The target is a TetR family transcriptional regulator from Rhodococcus.

Target sequence: MTDKRAAVLDAAIEVLGTEGVRALTHRRVDARAGVPAGSTSNYFRTRGALVEGVLDRLLQADRRDLAVLTAGGRAPDRQGLEDLLRDYVLYATGPDAVKTRARLALFVESTTVPALRASVGARRGELRDWGAGILAALGADDPEAAARIVVDYLDGVILHRLTSADGEDDGQTDPQVGIGRVLDAVLPRTPVM

Starting minibinder: SDDLPALDEEEQAAFERLIAEARTLLDRAKRDGFDALSDNDQVRLFSLYFRIAYVARGNRVRDPDEAERLLDEIADEEEEAKRRR

Predicted complex (target, then binder):
Amino acid sequence: MTDKRAAVLDAAIEVLGTEGVRALTHRRVDARAGVPAGSTSNYFRTRGALVEGVLDRLLQADRRDLAVLTAGGRAPDRQGLEDLLRDYVLYATGPDAVKTRARLALFVESTTVPALRASVGARRGELRDWGAGILAALGADDPEAAARIVVDYLDGVILHRLTSADGEDDGQTDPQVGIGRVLDAVLPRTPVM
Amino acid sequence: SDDLPALDEEEQAAFERLIAEARTLLDRAKRDGFDALSDNDQVRLFSLYFRIAYVARGNRVRDPDEAERLLDEIADEEEEAKRRR
Repeated sequence: MTDKRAAVLDAAIEVLGTEGVRALTHRRVDARAGVPAGSTSNYFRTRGALVEGVLDRLLQADRRDLAVLTAGGRAPDRQGLEDLLRDYVLYATGPDAVKTRARLALFVESTTVPALRASVGARRGELRDWGAGILAALGADDPEAAARIVVDYLDGVILHRLTSADGEDDGQTDPQVGIGRVLDAVLPRTPVM
Repeated sequence: SDDLPALDEEEQAAFERLIAEARTLLDRAKRDGFDALSDNDQVRLFSLYFRIAYVARGNRVRDPDEAERLLDEIADEEEEAKRRR
């Protein structure tokens, strides 16, 4: 990937994550990247091509969000999973918030763009498969349903943290309590004694 | 940057312990392969990745370049393991 092509895509992610999907235009991206007018269209002729390029770039950036892609059916203990999910939510809604907003924008766009839905769906399927493998190893009766519940909860808590008004407790609350309760709901009780 | 709040000494010491733990796990992954780490150690390394990124990018820390290098090394090691699968 050329330096200029990557710069255009990174600028497009910034536009998406700070200004929203309607702002994602070739002109706005050129301005944001500090490149000559027309530079974005040299790499991405249509808006659809630009959106696909942004999705691919976001997936490449996921190397820093590795836990969900690499678990391969391996089982942490319950506390390890809880800690990982908490730390991910804090990271995604803090230092990675711009990219997370861009991911959410593409998720919403995919509801009406079939080609984008396939790409978004594939990534989300990998996340659910990873989650199902872990939850099965932790004793969930219906691991695929459990994984769907956990992933849907994480989507919701991430969304609410990104959209909460300043000072609202829900947007500032440590997500570990909610994550723990969801895991308790989908995993068997651990009788001690 | 100077714009970010600085960690106090206790917080900085706790952060440096996270760095040291992540470095220990990463060194084992480099020596023996990422997949040789137990499942709990793999999950812990990723939990440390997210937590270190959260702290280092939201605060002024003593050695931010070391933190960023460590994060890059973790991501690179996992990427290499993924290609082998």

Every structure here, and every gain, loss or tie, is computed rather than measured.

## Candidate 1: Y49E

Y49E swaps a tyrosine in the binder's second helix for glutamate. The starting design, our first template, has no reliably modelled pose, so Tyr49 has no assignable partners. Think of Y49E as a predicted downgrade to binding. The variant cannot be placed reliably either, so contacts offer no explanation.

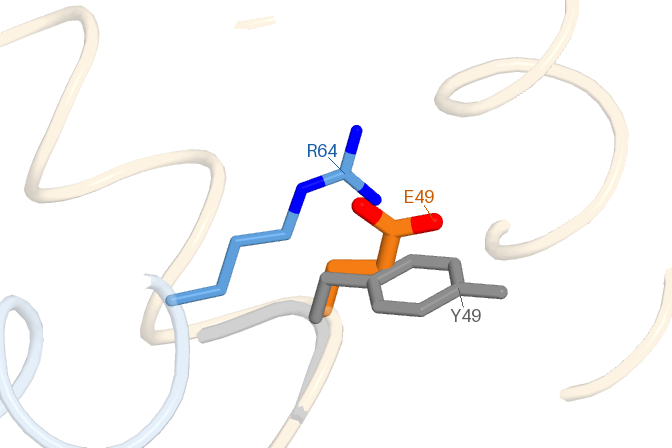
Y49E near target Arg64, with the old binder overlaid on the new pose, the old side chain gray, the new one orange and target residues blue. Each close-up shows one of several predicted models, with close polar atoms joined by dashes; only those that persist from model to model count as bonds in the text.

## Candidate 2: Y49D

Y49D puts the shorter acid, aspartate, in place of the same tyrosine. The computed verdict is detrimental. Docking remains uncertain, though two losses suggest that this position prefers an aromatic ring to a carboxylate.

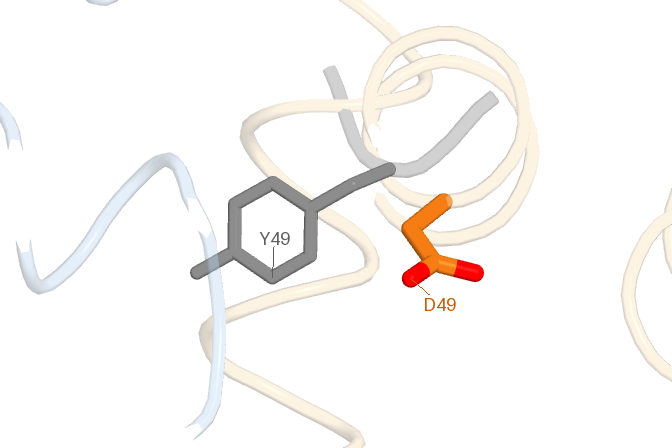
Y49D, with the old binder overlaid on the new pose and no target residue near enough to draw.

## Candidate 3: F50V

Next door on helix 2, F50V trades phenylalanine, its partners undefined, for a small branched side chain. If F50V is applied, binding is expected to go down. No dependable pose emerges; lost hydrophobic surface or valine's weaker helix propensity could be responsible.

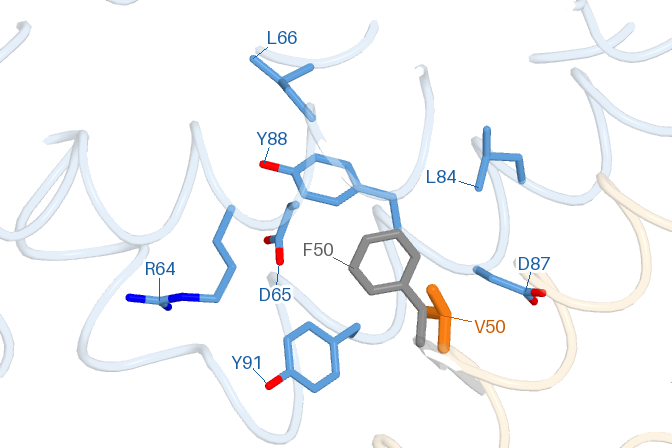
F50V among target residues including Asp65, Leu84, Tyr88 and Tyr91.

## Candidate 4: F50Y

F50Y keeps the ring of binder Phe50 and adds a hydroxyl. Consider it a downgrade to predicted binding. The placement is still doubtful, but aromatic character alone seems insufficient here.

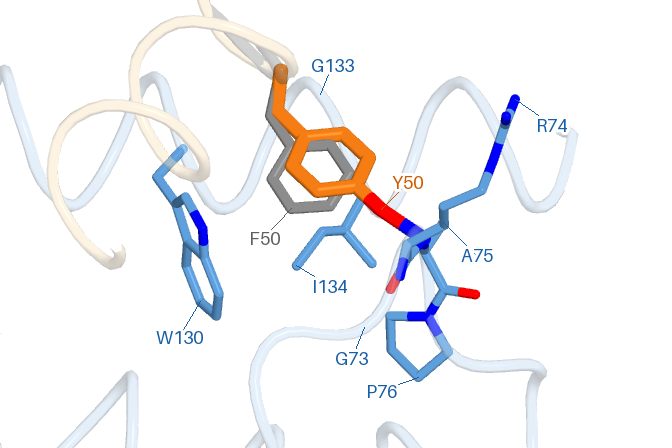
F50Y near target Arg74, Pro76, Trp130 and Ile134, with the old binder overlaid on the new pose.

## Candidate 5: L71D

L71D puts an acid in the binder's third helix, replacing a leucine with no established target contacts. The prediction comes back unfavorable. The complex stays unresolved, and one guess is that aspartate disturbs the binder's own helix.

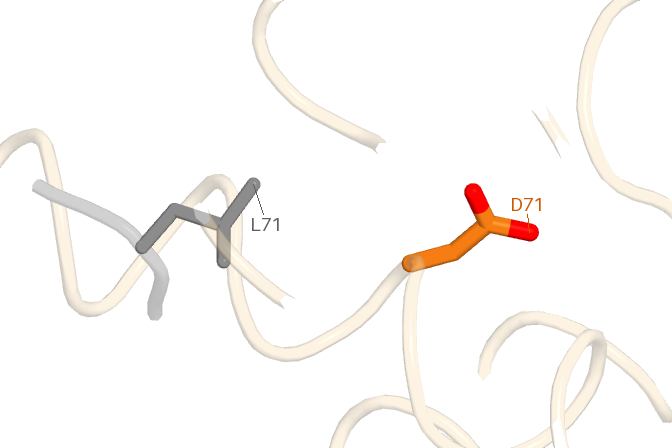
L71D, with the old binder overlaid on the new pose and no target residue within drawing range.

## Candidate 6: R85Y

R85Y exchanges the binder's C-terminal arginine, whose partners are likewise unknown, for tyrosine. With this mutation, modelled binding goes down. A positive charge is gone, but there is no trustworthy pose to connect that with the loss.

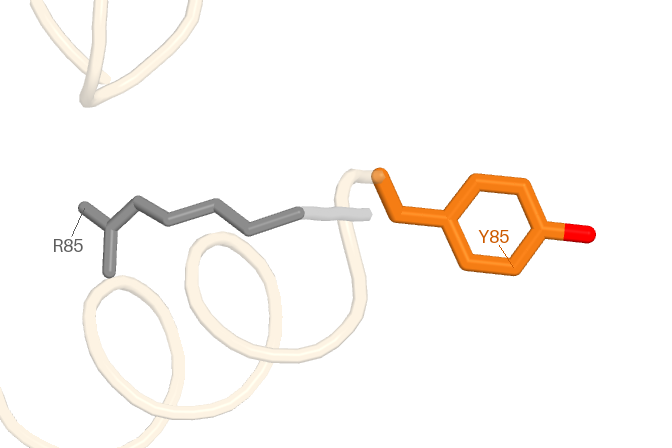
R85Y, with the old binder overlaid on the new pose and no target residue close enough to show.

## Candidate 7: F50I

F50I replaces the ring of binder Phe50 with a branched aliphatic side chain one carbon larger than valine. Read it as a computed downgrade. Docking is again uncertain, though hydrophobicity alone apparently cannot substitute for phenylalanine's shape.

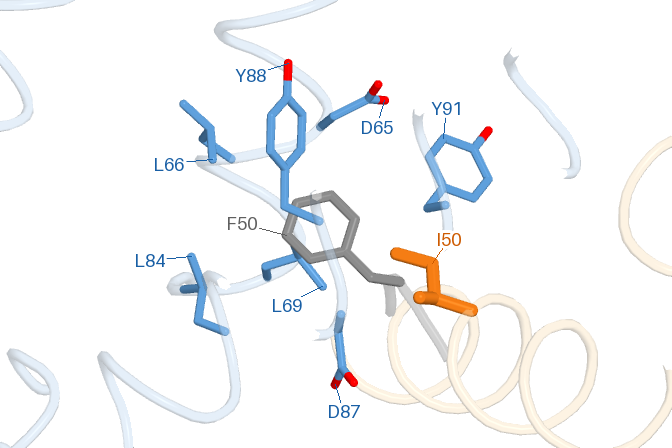
F50I with target residues including Leu69, Leu84, Tyr88 and Tyr91.

## Candidate 8: D39A

D39A removes a carboxylate near the start of binder helix 2, where Asp39 has no assignable contacts. The predicted verdict is strongly beneficial, and this variant becomes the template. The binder now adopts a credible pose, with Ala39 against target Arg74 and Ala75. A small, helix-friendly methyl group probably sits against this loop more easily than an acid that must shed water, even with an arginine nearby.

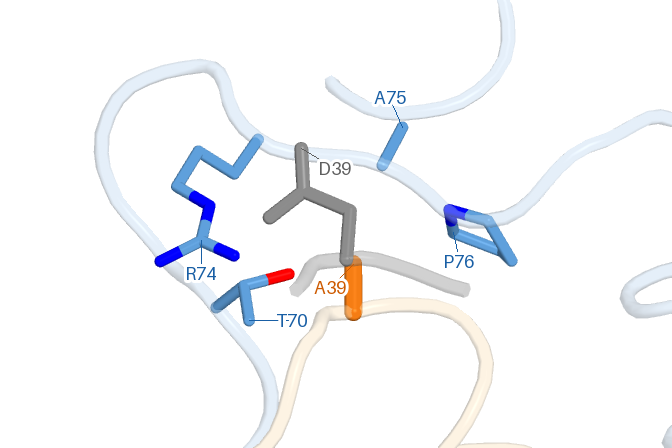
D39A beside target Thr70, Arg74, Ala75 and Pro76.

## Candidate 9: F50E

F50E introduces an acid where the new template's Phe50 nestles against target Leu84, Asp87, Tyr88 and Tyr91. If it is applied, binding is predicted to fall sharply. The defined pose disappears, plausibly because glutamate brings charge into a largely hydrophobic patch beside Asp87. Together with the earlier valine, tyrosine and isoleucine results, this suggests a preference for a large, wholly nonpolar ring.

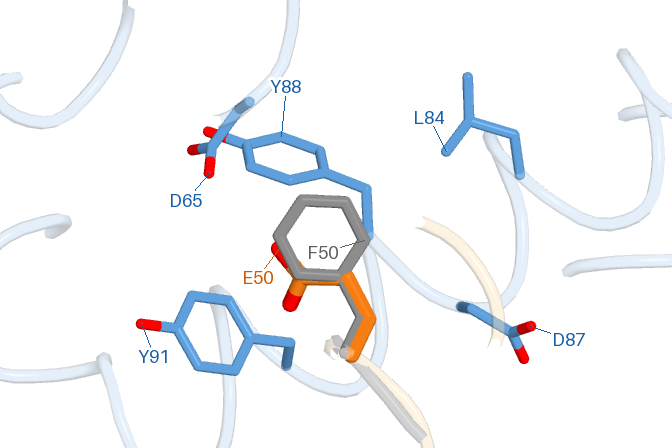
F50E overlaid on the earlier pose, with target Asp65, Leu84, Asp87, Tyr88 and Tyr91.

## Candidate 10: F46E

One helical turn away, F46E replaces a binder phenylalanine that rests on target Leu69. Think of it as a large downgrade to modelled binding. The variant has no convincing placement. A carboxylate is probably unwelcome so near the target's nonpolar Leu69 and acidic Asp65.

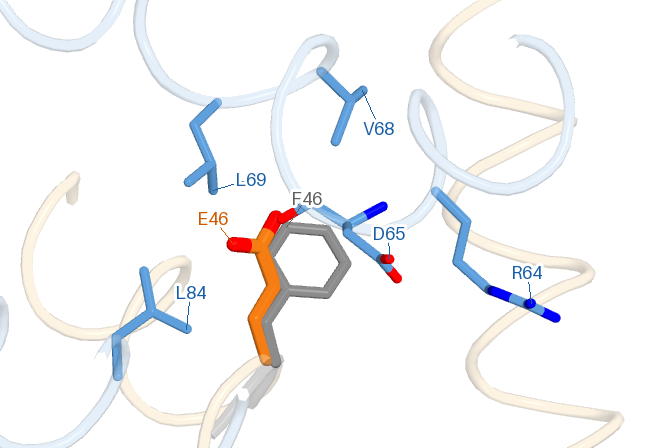
F46E overlaid on the earlier pose, with target Arg64, Asp65, Val68, Leu69 and Leu84.

## Candidate 11: E78I

E78I alters binder helix 3, where Glu78 hydrogen-bonds to the backbone of target Asp65. The computed verdict is beneficial, and E78I joins D39A in the template. Ile78 only grazes target Arg63 and Val68, while binder Phe46 gains contact with Asp65. The benefit may owe more to removing an acid near Asp65 than to isoleucine's own packing.

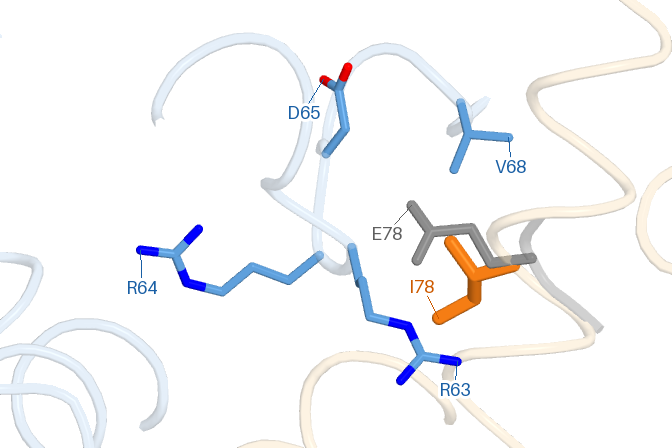
E78I with target Arg63, Arg64, Asp65 and Val68.

## Candidate 12: F46A

F46A trims away a binder ring that now lies across target Arg64, Asp65, Leu66, Val68 and Leu69. Apply it, and predicted binding goes up, so it is carried into the template.

Ala46 touches only target Val68, and the pose shifts. Binder Phe34 reaches target Ala71, while binder Tyr49 leaves target Tyr91 to pack against and hydrogen-bond with Asp65. Binder Ala39 and Asn40 lose their packing with target Ala75 and Pro76, respectively. For all its contacts, the ring may have held the binder in a less favorable position.

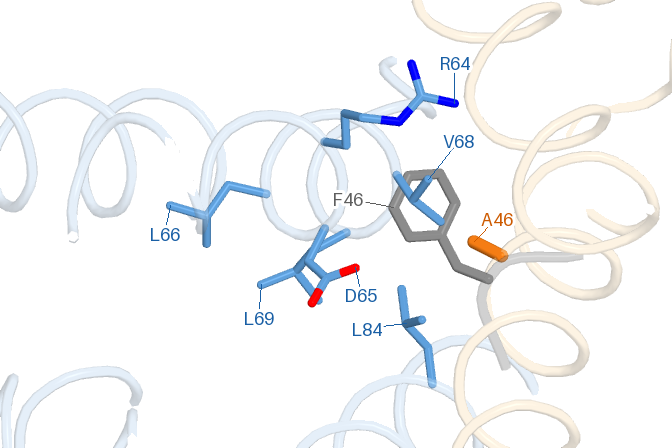
F46A with target Arg64, Asp65, Leu66, Val68, Leu69 and Leu84.

## Candidate 13: D35K

D35K reverses a charge in the binder loop before helix 2, where Asp35 uses its backbone to hydrogen-bond with target Arg74. The modelled verdict is inconsequential, and the template stays. Lys35 merely brushes Arg74, and binder Arg85 loses its hydrogen bond to the backbone of target Ala71. Neither bond appears decisive.

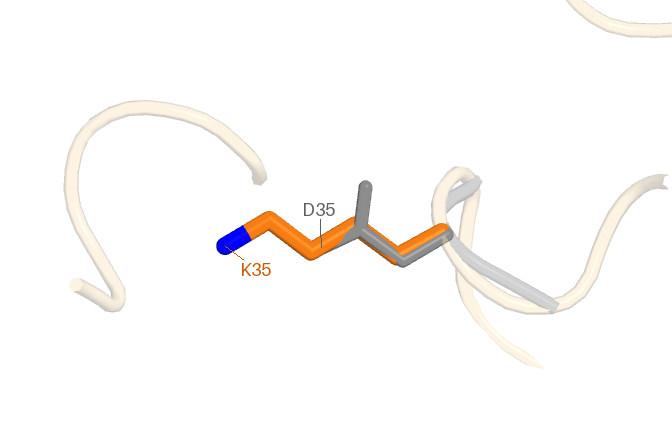
D35K, with no target residue near enough to draw.

## Candidate 14: A46R

A46R places a long, basic side chain where binder Ala46 touches target Val68. Treat it as roughly neutral for predicted binding; alanine is retained.

Arg46 hydrogen-bonds to the backbones of target Val68 and Leu69 and lies against Val68, Ala71 and Leu84. Binder Gln42 and Ser47 gain hydrogen bonds to the target backbone, while binder Asp35 and Asn40 lose their bonds to target Arg74 and Asp77. These exchanges may cancel out. Since flexible arginine is tolerated, glutamate's trouble here probably reflects charge more than length.

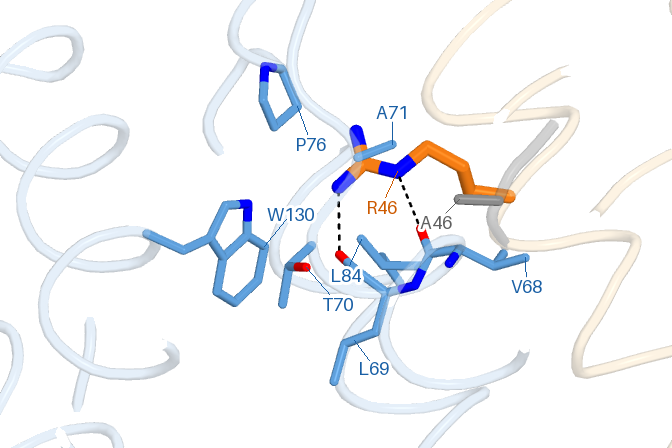
A46R among target residues including Val68, Leu69, Ala71 and Leu84.

## Candidate 15: D72W

D72W installs tryptophan on binder helix 3, where the backbone of Asp72 hydrogen-bonds to target Arg64. The predicted verdict is little change, and the mutation is not kept. Trp72 leans on Arg64, perhaps trading one modest interaction for another.

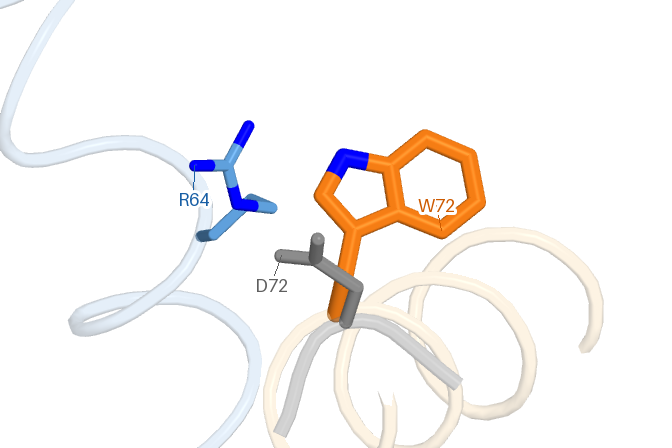
D72W beside target Arg64.

## Candidate 16: V43I

V43I adds a carbon to a binder residue on helix 2 that contacts target Pro76, Gly80 and Leu84. If it is applied, binding is expected to stay about flat, so valine remains. Ile43 keeps those partners and also reaches Leu81, suggesting that valine already covers the useful part of this patch.

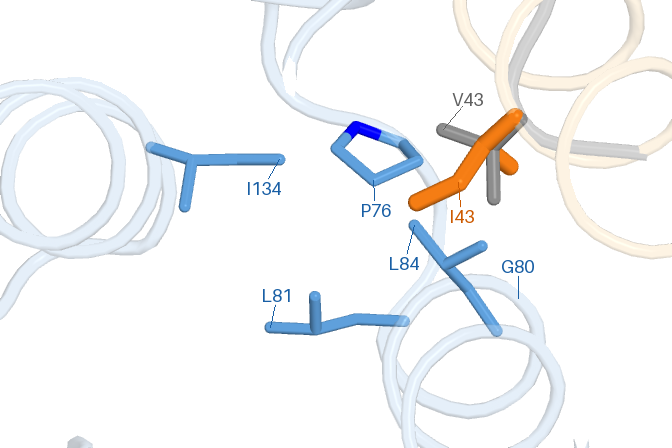
V43I with target Pro76, Gly80, Leu81, Leu84 and Ile134.

## The resulting design

The best design is D39A+F46A+E78I, predicted to bind far better than the start and with a confidently modelled interface.

Final sequence: SDDLPALDEEEQAAFERLIAEARTLLDRAKRDGFDALSANDQVRLASLYFRIAYVARGNRVRDPDEAERLLDEIADEIEEAKRRR

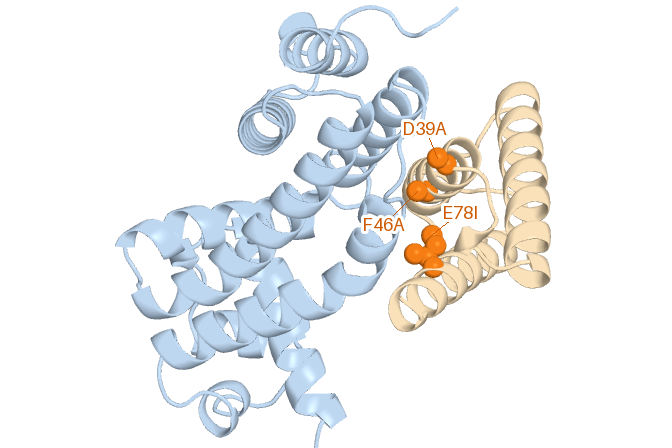
The whole final complex, with the target pale blue, the binder pale orange and the side chains from D39A+F46A+E78I as orange spheres.

## What this target wants

The predictions favor a binder whose second helix presents a mostly nonpolar face. At its center, Phe50 contacts target Asp65, Val68, Leu69, Leu84, Asp87, Tyr88 and Tyr91, and every replacement tried fares worse. Binder position 43 accepts valine or isoleucine, while position 39 favors alanine over aspartate beside the target's Arg74 loop. Position 46 does better with alanine than phenylalanine, and arginine serves about as well as alanine. On helix 3, isoleucine is preferred to glutamate at position 78, ending up against target Val68 and Ala71.

Polar contacts surround this core. Binder Tyr49 hydrogen-bonds to target Asp65, binder Arg51 forms a salt bridge with target Asp87, and binder Asp76 and Glu79 pair with target Arg64, although no candidate tests those salt bridges directly.

The models argue against acids at binder positions 39, 46, 50 and 78 and, with less structural support, at 49 and 71. They also give no reason to chase extra contacts for their own sake: larger side chains at 43, 46 and 72 add packing without improving predicted binding.